Researcher: The target is 30S ribosomal protein S6--L-glutamate ligase from Planctomycetota, with the sequence: MHLAVLASGNSWYLNDLRRAAAHRHRIDQVAFDLLRSHLHGSAAQVHSQNRDLAEYSAVLVRTMPPGSLERVVFRMDALAQLEATGTPVINSPRAIESAVDKYLALAKLQAVGLPIPPTVVCQSKDDAMDAFSALGGDVVVKPLFGGEGRGICRIADPDVAFRTFKALLQIDAVLYLQQFIDHEGCDLRLFVVGDEVLGIRRRNPSDWRTNVSRGAIAEPLDITIDLMEIAQRAARAVGAEIAGVDLLDGRDGRRWVLEVNAVPGWKALAETLEMDVAARVLTFIETRVEIQE

The starting minibinder is: SREEMLDLLEERIWKLIKEAGYNIGYIMGKAVLLNAVADMADGPDEEKLEEAKEELEEILPDNPELAERFFEVLLDVFEEFR

A model of the two together, with the target as the first chain:
């Protein structure tokens, strides 16, 4: 198949996909910044630079570069119009929009009965201080958008909380507070690709954040039927066909769904499991394209 | 006092944030430093200082120079209240 990949030219994931594609698939890198749409006749034409994206077998969406709200909205809307004309876009822009918004993602997870940590999202200092207290005075404050543990801070001191909320409001931020879940420095990263679920356990005993960039050690995880069902339900809740799902086991044995990522990385997963995850991604996309035709 | 240390830290870090441009990541970096002062109000601890430095580097991955300046402010605050 001829696959367009929306990514930077130096993306590790782009290079891994090109390696896995070998002689079986043609991989073209296309740029988010060069997306354009021509509205003429009965359907939107969507290009990146001079490449008509409708001429590809599918479009695989990777990490969007920084941009204004207006740019982010246009990029997603253009991809939605491309999808509406029959070109597979993976993941769907609707899924990416749902997953990138931590509030909306958690609300959708809760709506399908998945356990999420108690979370309060608000826009005023008084509401945030009330939430800090109601959540037990030990919270994780997160930016509404972002991933990989970026910009997350655990706060258990009310003076620090007050000062932090005041500062965030000076830039009109939305205040996102989540109860800190006491755990042994370990979480689970599940990777959903169609009907398949892969997983690793990440351990960092010296830091409550467990992402690999903080020096966390990854180890293989046997995927039980319960884990498969949780991961698949989480992915479906946001409409993602390829998804990262983060789980946390509290010290009390309770399991929580922390996040769904519709643009998941697989580098640590592939290395830990000694698997060609990029090849599995390409096989899924090829099957998806053949079925839709 | 702890309150005085927090006030001084905020004043100096906010100045750096204004110079660098308002950014949610920089404000979360300020929260890391506020935690460090609150946790070390009775005096600096070498292990906790190293943890704070590592946390700053993680929260400001695209601006390591600013992370270093933030950490220097933290050290200066502890020195002034010695």
């Amino acid at each position: 198949m001829h696959l367009a990949v929306l990514a930077s030219g130096n993306s590790w994931y782009l290079n891994d996909l090109r390696r896995a594609a070998a002689h079986r698939h043609r991989i073209d890198q296309v740029a988010f910044d060069l997306l354009r749409s021509h509205l003429h006749g009965s359907a939107a034409q969507v290009h990146s630079q001079n490449r008509d994206l409708a001429e590809y077998s599918a479009v695989l969406v990777r990490t969007m570069p920084p941009g204004s709200l207006e740019r982010v909205v246009f990029r997603m809307d253009a991809l939605a119009q491309l999808e509406a004309t029959g070109t597979p876009v993976i993941n769907s822009p609707r899924a990416i929009e749902s997953a990138v918004d931590k509030y909306l993602a958690l609300a959708k997870l809760q709506a399908v009965g998945l356990p999420i940590p108690p979370t309060v999202v608000c826009q005023s200092k008084d509401d945030a201080m009330d939430a800090f207290s109601a959540l037990g005075g030990d919270v994780v404050v997160k930016p509404l958008f972002g991933g990989e543990g970026r910009g997350i801070c655990r706060i258990a001191d009310p003076d620090v909380a007050f000062r932090t909320f005041k500062a965030l409001l000076q830039i009109d931020a939305v205040l996102y507070l989540q109860q800190f879940i006491d755990h042994e420095g370990c979480d689970l990263r599940l990777f959903v690709v169609g009907d398949e679920v892969l997983g690793i356990r990440r351990r960092n005993p010296s830091d409550w954040r467990t992402n690999v960039s903080r020096g966390a050690i990854a180890e293989p995880l046997d995927i039980t039927i319960d884990l498969m069902e949780i991961a698949q339900r989480a992915a479906r809740a946001v409409g993602a066909e390829i998804a990262g799902v983060d789980l946390l086991d509290g010290r009390d044995g309770r399991r929580w769904v922390l996040e769904v990522n519709a643009v998941p990385g697989w580098k640590a997963l592939a290395e830990t499991l000694e698997m060609d995850v990029a090849a599995r991604v390409l096989t899924f996309i090829e099957t998806r394209v053949e079925i839709q035709e | 006092s702890r309150e005085e240390m927090l006030d001084l830290l905020e004043e100096r870090i906010w100045k750096l944030i204004k110079e660098a441009g308002y950014n949610i990541g920089y404000i979360m970096g300020k929260a890391v430093l506020l935690n460090a002062v609150a946790d070390m109000a009775d005096g600096p601890d070498e292990e906790k200082l190293e943890e704070a430095k590592e946390e700053l580097e993680e929260i400001l991955p695209d601006n390591p120079e600013l992370a270093e300046r933030f950490f220097e402010v933290l050290l200066d605050v502890f020195e002034e209240f010695r």

Modeller: All the structures and binding effects here come from computation, not measurement.

Researcher: The first trial puts I27F and M28Y into the binder's second helix. Is this variant predicted to be the better binder?

Modeller: No, it is predicted to be far worse. Y28 gains a hydrogen bond to the backbone of target K142, but F27 loses target L168, and binder I24 loses target P143 and L168. Two adjacent rings may crowd this hydrophobic patch. The starting design remains the parent sequence.

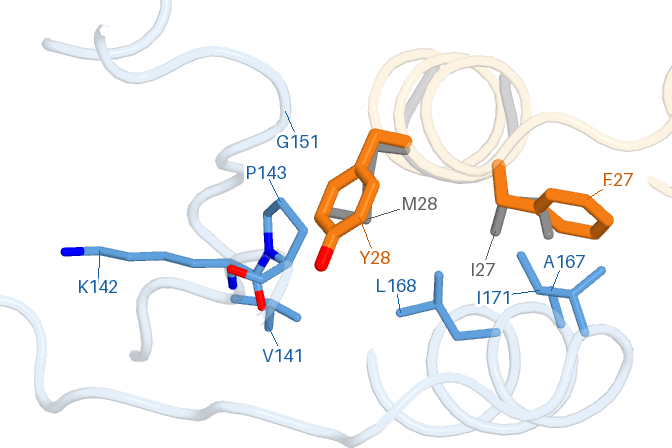
I27F and M28Y, with old side chains gray and new ones orange, beside target residues in blue, including K142, P143 and L168. Here and below, any dashes link polar atoms that lie close in one sampled model; the text counts only contacts that most of the models share.

Researcher: Are R2L and L6I, in the first helix, likely to strengthen binding?

Modeller: No, they are predicted to weaken it greatly. I6 still rests against target R163, but leucine cannot replace R2's salt bridges to target D157 and D159. Losing that charge pairing is a plausible cause.

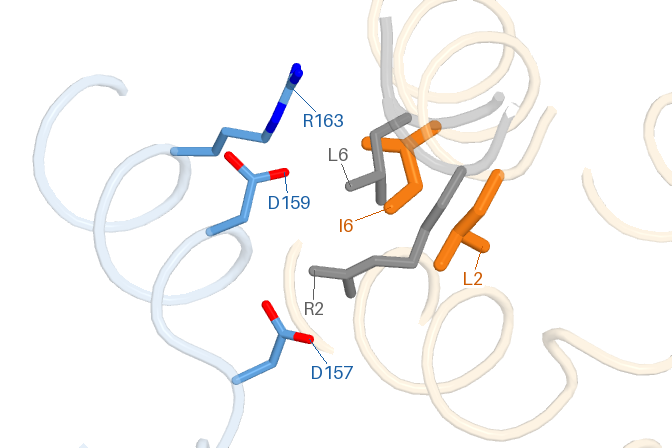
R2L and L6I with target D157, D159 and R163.

Researcher: With A31L and N35M in the second helix, is the binder stronger or weaker than the parent sequence?

Modeller: Much weaker, by prediction. In the parent, A31 sits against target C153 and T164, and N35 hydrogen-bonds to the backbone of target R154. Leucine may be too large, and methionine is poorly suited to that bond, but the variant cannot be placed reliably enough to check.

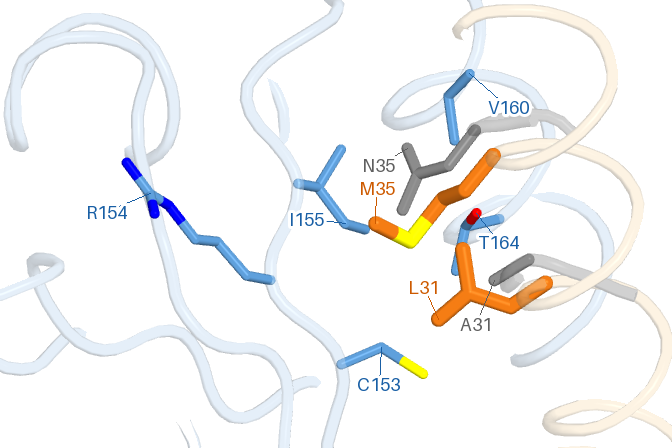
A31L and N35M with target C153, R154 and T164.

Researcher: Are L34I and A38L, along the same helix, an upgrade?

Modeller: No, a large predicted downgrade. Binder L34 originally meets target V160 and R163, while A38 meets target D157. Altered branching or extra bulk could spoil that fit, though the variant's position on the target is uncertain.

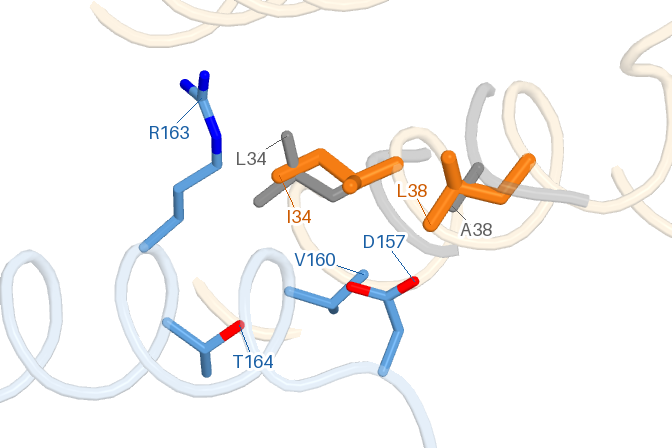
L34I and A38L with target D157, V160 and R163.

Researcher: How do G25N and I27V, early in that helix, change affinity?

Modeller: They are expected to raise it, and both enter the parent sequence. N25 brushes target P143 and G151, where glycine had no steady contact. The smaller V27 keeps isoleucine's contacts with target A167, L168 and I171. These modest changes do not clearly explain the gain, and neither substitution can be credited alone.

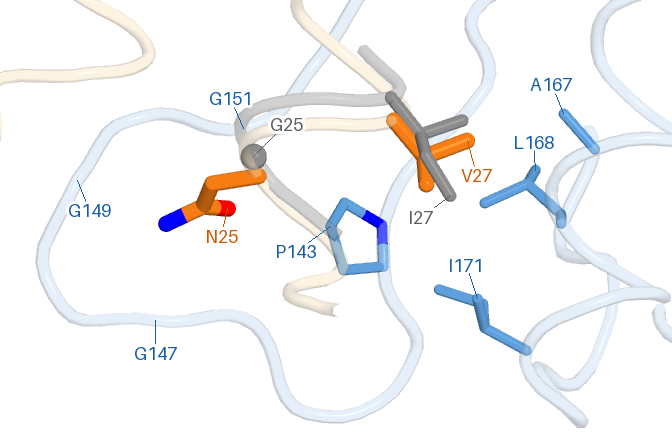
G25N and I27V with target P143, G151, A167, L168 and I171.

Researcher: How does a variant with R2L and L34R bind compared with this new parent?

Modeller: It is modelled to bind far more weakly, with no dependable bound arrangement. It removes the binder's positive charge beside target D157 and D159, and replaces a hydrophobic contact with a positive charge near target R163. Either could hurt.

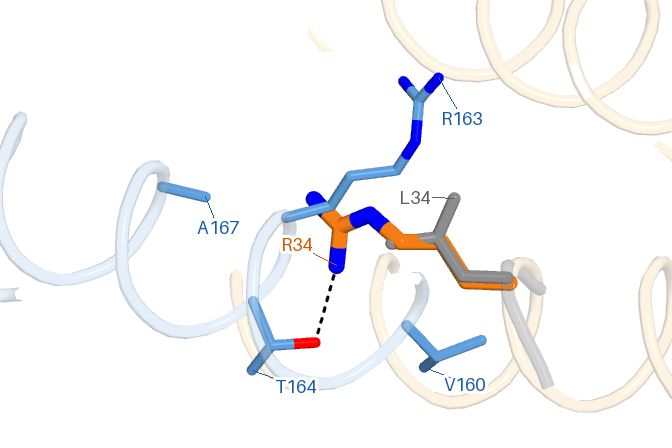
L34R with target V160, R163, T164 and A167.

Researcher: Is the variant with R2S and E10I, both in the first helix, predicted to be the better binder?

Modeller: No, it is predicted to be far worse. S2 has no lasting target contact, and I10 lies against target R163 without glutamate's salt bridge. Binder L34 also loses R163. The result again suggests that R2's charge matters, although it is never changed alone.

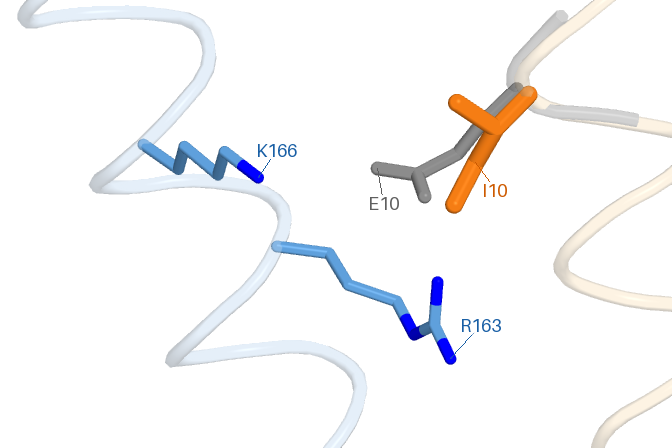
E10I with target R163 and K166.

Researcher: Are E10D and I24Y likely to strengthen binding?

Modeller: Yes, stronger binding is predicted, and both are carried forward. Near the start of the second helix, I24 initially lay against target P143, L168 and I171. Y24 meets target K142, P143, L168 and A173, and hydrogen-bonds to the K142 backbone. The shorter D10 still touches target R163 but loses the salt bridge. The ring's broader contact may outweigh that loss, though the two effects are not separated.

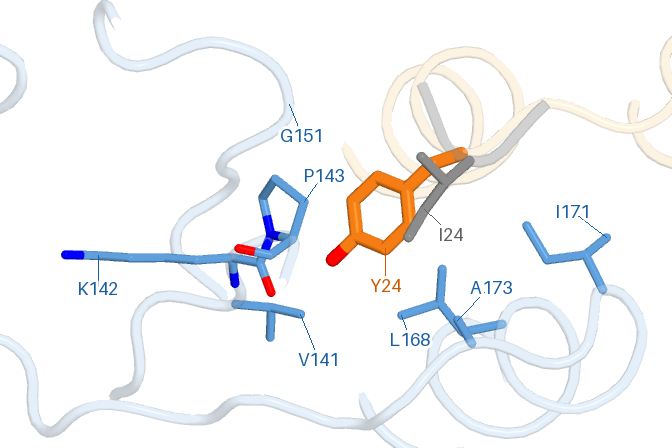
I24Y with target K142, P143, L168 and A173.

Researcher: Do E55K and E58L, in the third helix, make a stronger binder or a weaker one?

Modeller: Neither; computed binding is about equivalent, so the parent stays. K55 gives up faint contacts with target C153 and R209. L58 loses a salt bridge to R209, but removes a negative charge near target D207, stays against target R214 and gains a backbone hydrogen bond with it. These effects may cancel.

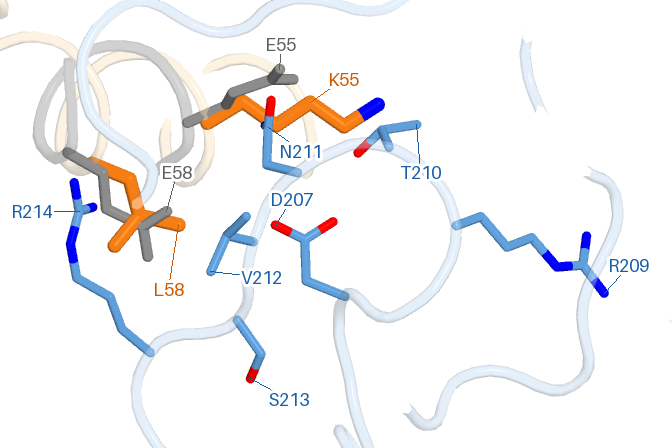
E55K and E58L with target D207, R209 and R214.

Researcher: Back in the second helix, are M28F and L34T an upgrade?

Modeller: No, the prediction is a steep downgrade. F28 keeps methionine's contacts and adds target K142, P143 and I152, but binder Y24 loses its contact and hydrogen bond with K142. As with M28Y, a ring here may displace residue 24. T34 still meets target V160 and R163, but offers less hydrophobic surface than leucine, so it may contribute too.

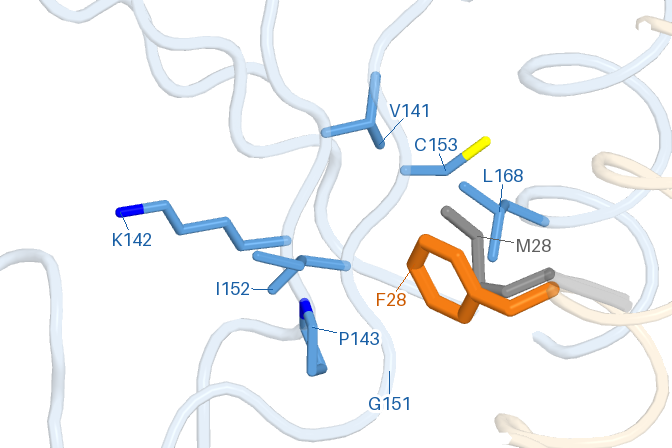
M28F with target V141, K142, P143, C153 and L168.

Researcher: How do D7W, in the first helix, and L34V change affinity?

Modeller: They are expected to lower it sharply. D7's salt bridge to target R163 becomes a glancing tryptophan contact, and V34 keeps target V160 but no longer reaches R163. Binder E3 and D10 now pair with R163, apparently without compensating, perhaps partly because E3 also approaches the negatively charged target D159.

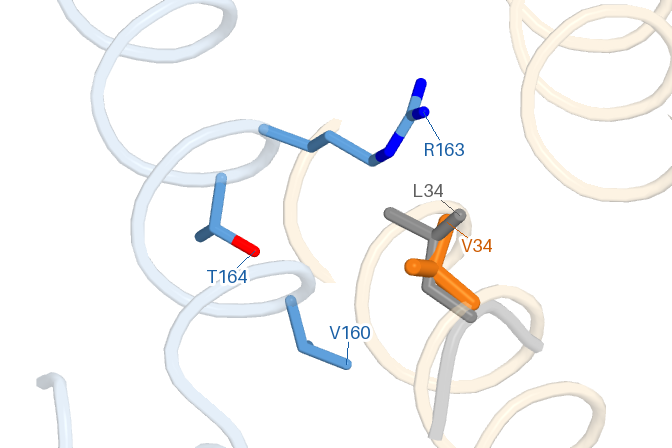
L34V with target V160, R163 and T164.

Researcher: How does a variant with N23R and Y24F bind compared with the parent sequence?

Modeller: It is modelled to bind about as well, and is not carried forward. Binder loop residue 23 only grazes target I171 either way. F24 loses the hydrogen bond but retains the contacts with target K142, P143, L168 and A173, suggesting that the ring matters more than its hydroxyl.

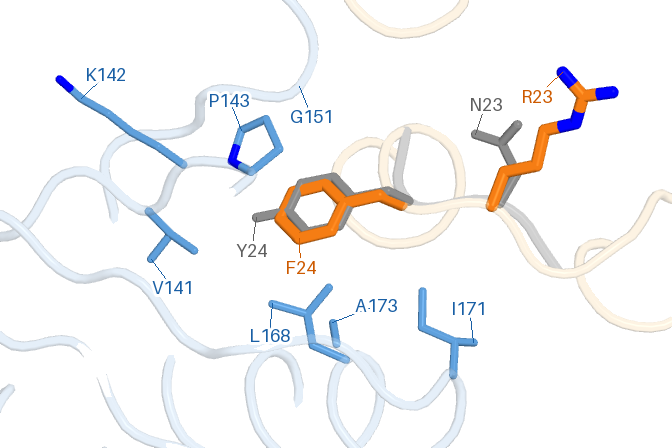
N23R and Y24F with target K142, P143, I171 and A173.

Researcher: Is the variant with Y24A and K30R, both in the second helix, predicted to be the better binder?

Modeller: No, it is predicted to be worse. Alanine leaves only faint contacts with target P143, L168 and I171. R30 gains a hydrogen bond to the backbone of target R163, which lysine only skimmed, but that seems insufficient to replace the ring's packing.

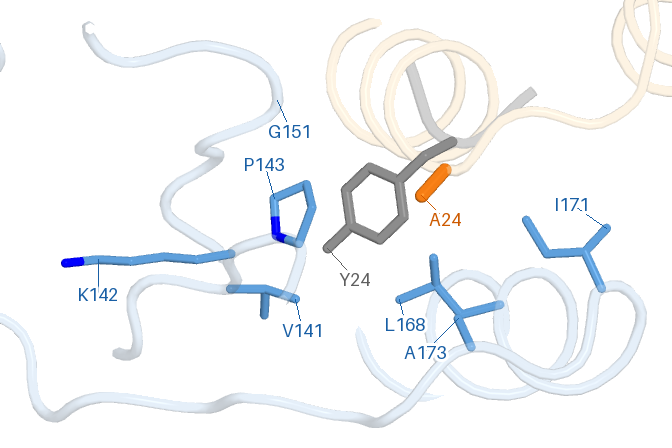
Y24A with target K142, P143, L168 and I171.

Researcher: Are D10R and N35H likely to strengthen binding?

Modeller: No, they are predicted to weaken it greatly. H35 trades asparagine's hydrogen bond to the target R154 backbone for light contacts along R154 to D157 and with V160. R10 still touches target R163, but now carries the same charge. The lost bond, repulsion or both could be responsible.

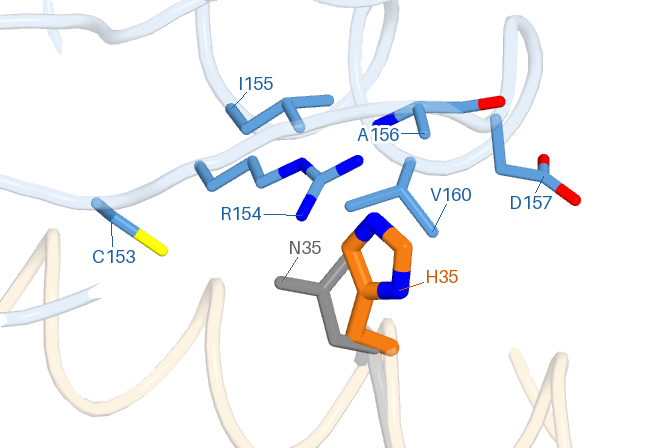
N35H with target R154, I155, A156, D157 and V160.

Researcher: Which design is best overall?

Modeller: The one carrying E10D, I24Y, G25N and I27V, which is predicted to bind far better than the start: SREEMLDLLDERIWKLIKEAGYNYNYVMGKAVLLNAVADMADGPDEEKLEEAKEELEEILPDNPELAERFFEVLLDVFEEFR

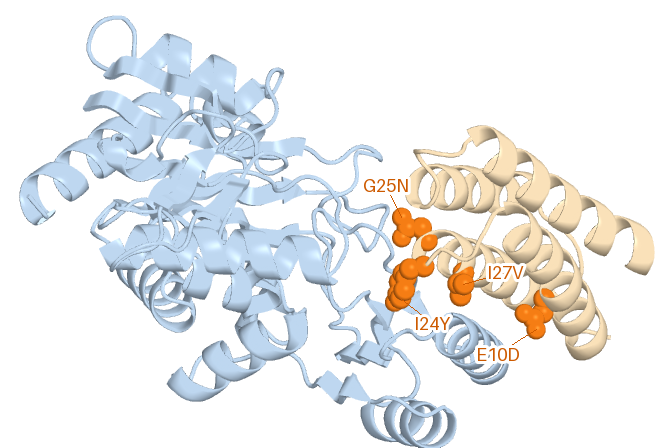
The final complex, with the target pale blue, the binder pale orange and side chains that differ from the start as orange spheres.

Researcher: What does this target want from a binder?

Modeller: Since the substitutions come in pairs, preferences at single positions are inferences. The predictions favor a second helix that fits the hydrophobic surface around target P143, L168 and I171, with tyrosine or phenylalanine at binder position 24, asparagine at 25 together with valine at 27, and flexible methionine at 28. Further along, they favor keeping small A31 and A38, L34 against target V160 and R163, and N35 for its hydrogen bond to the target backbone.

On the first helix, they favor complementary charges: R2 for target D157 and D159, and acidic residues at 7 and 10 beside target R163, though 10 need not form a salt bridge. Binder positions 23, 55 and 58 appear more tolerant. The predictions argue against rings at 28, extra bulk at 31 or 38, shrinking 24 to alanine, replacing L34 or N35, and removing or reversing those first-helix charges.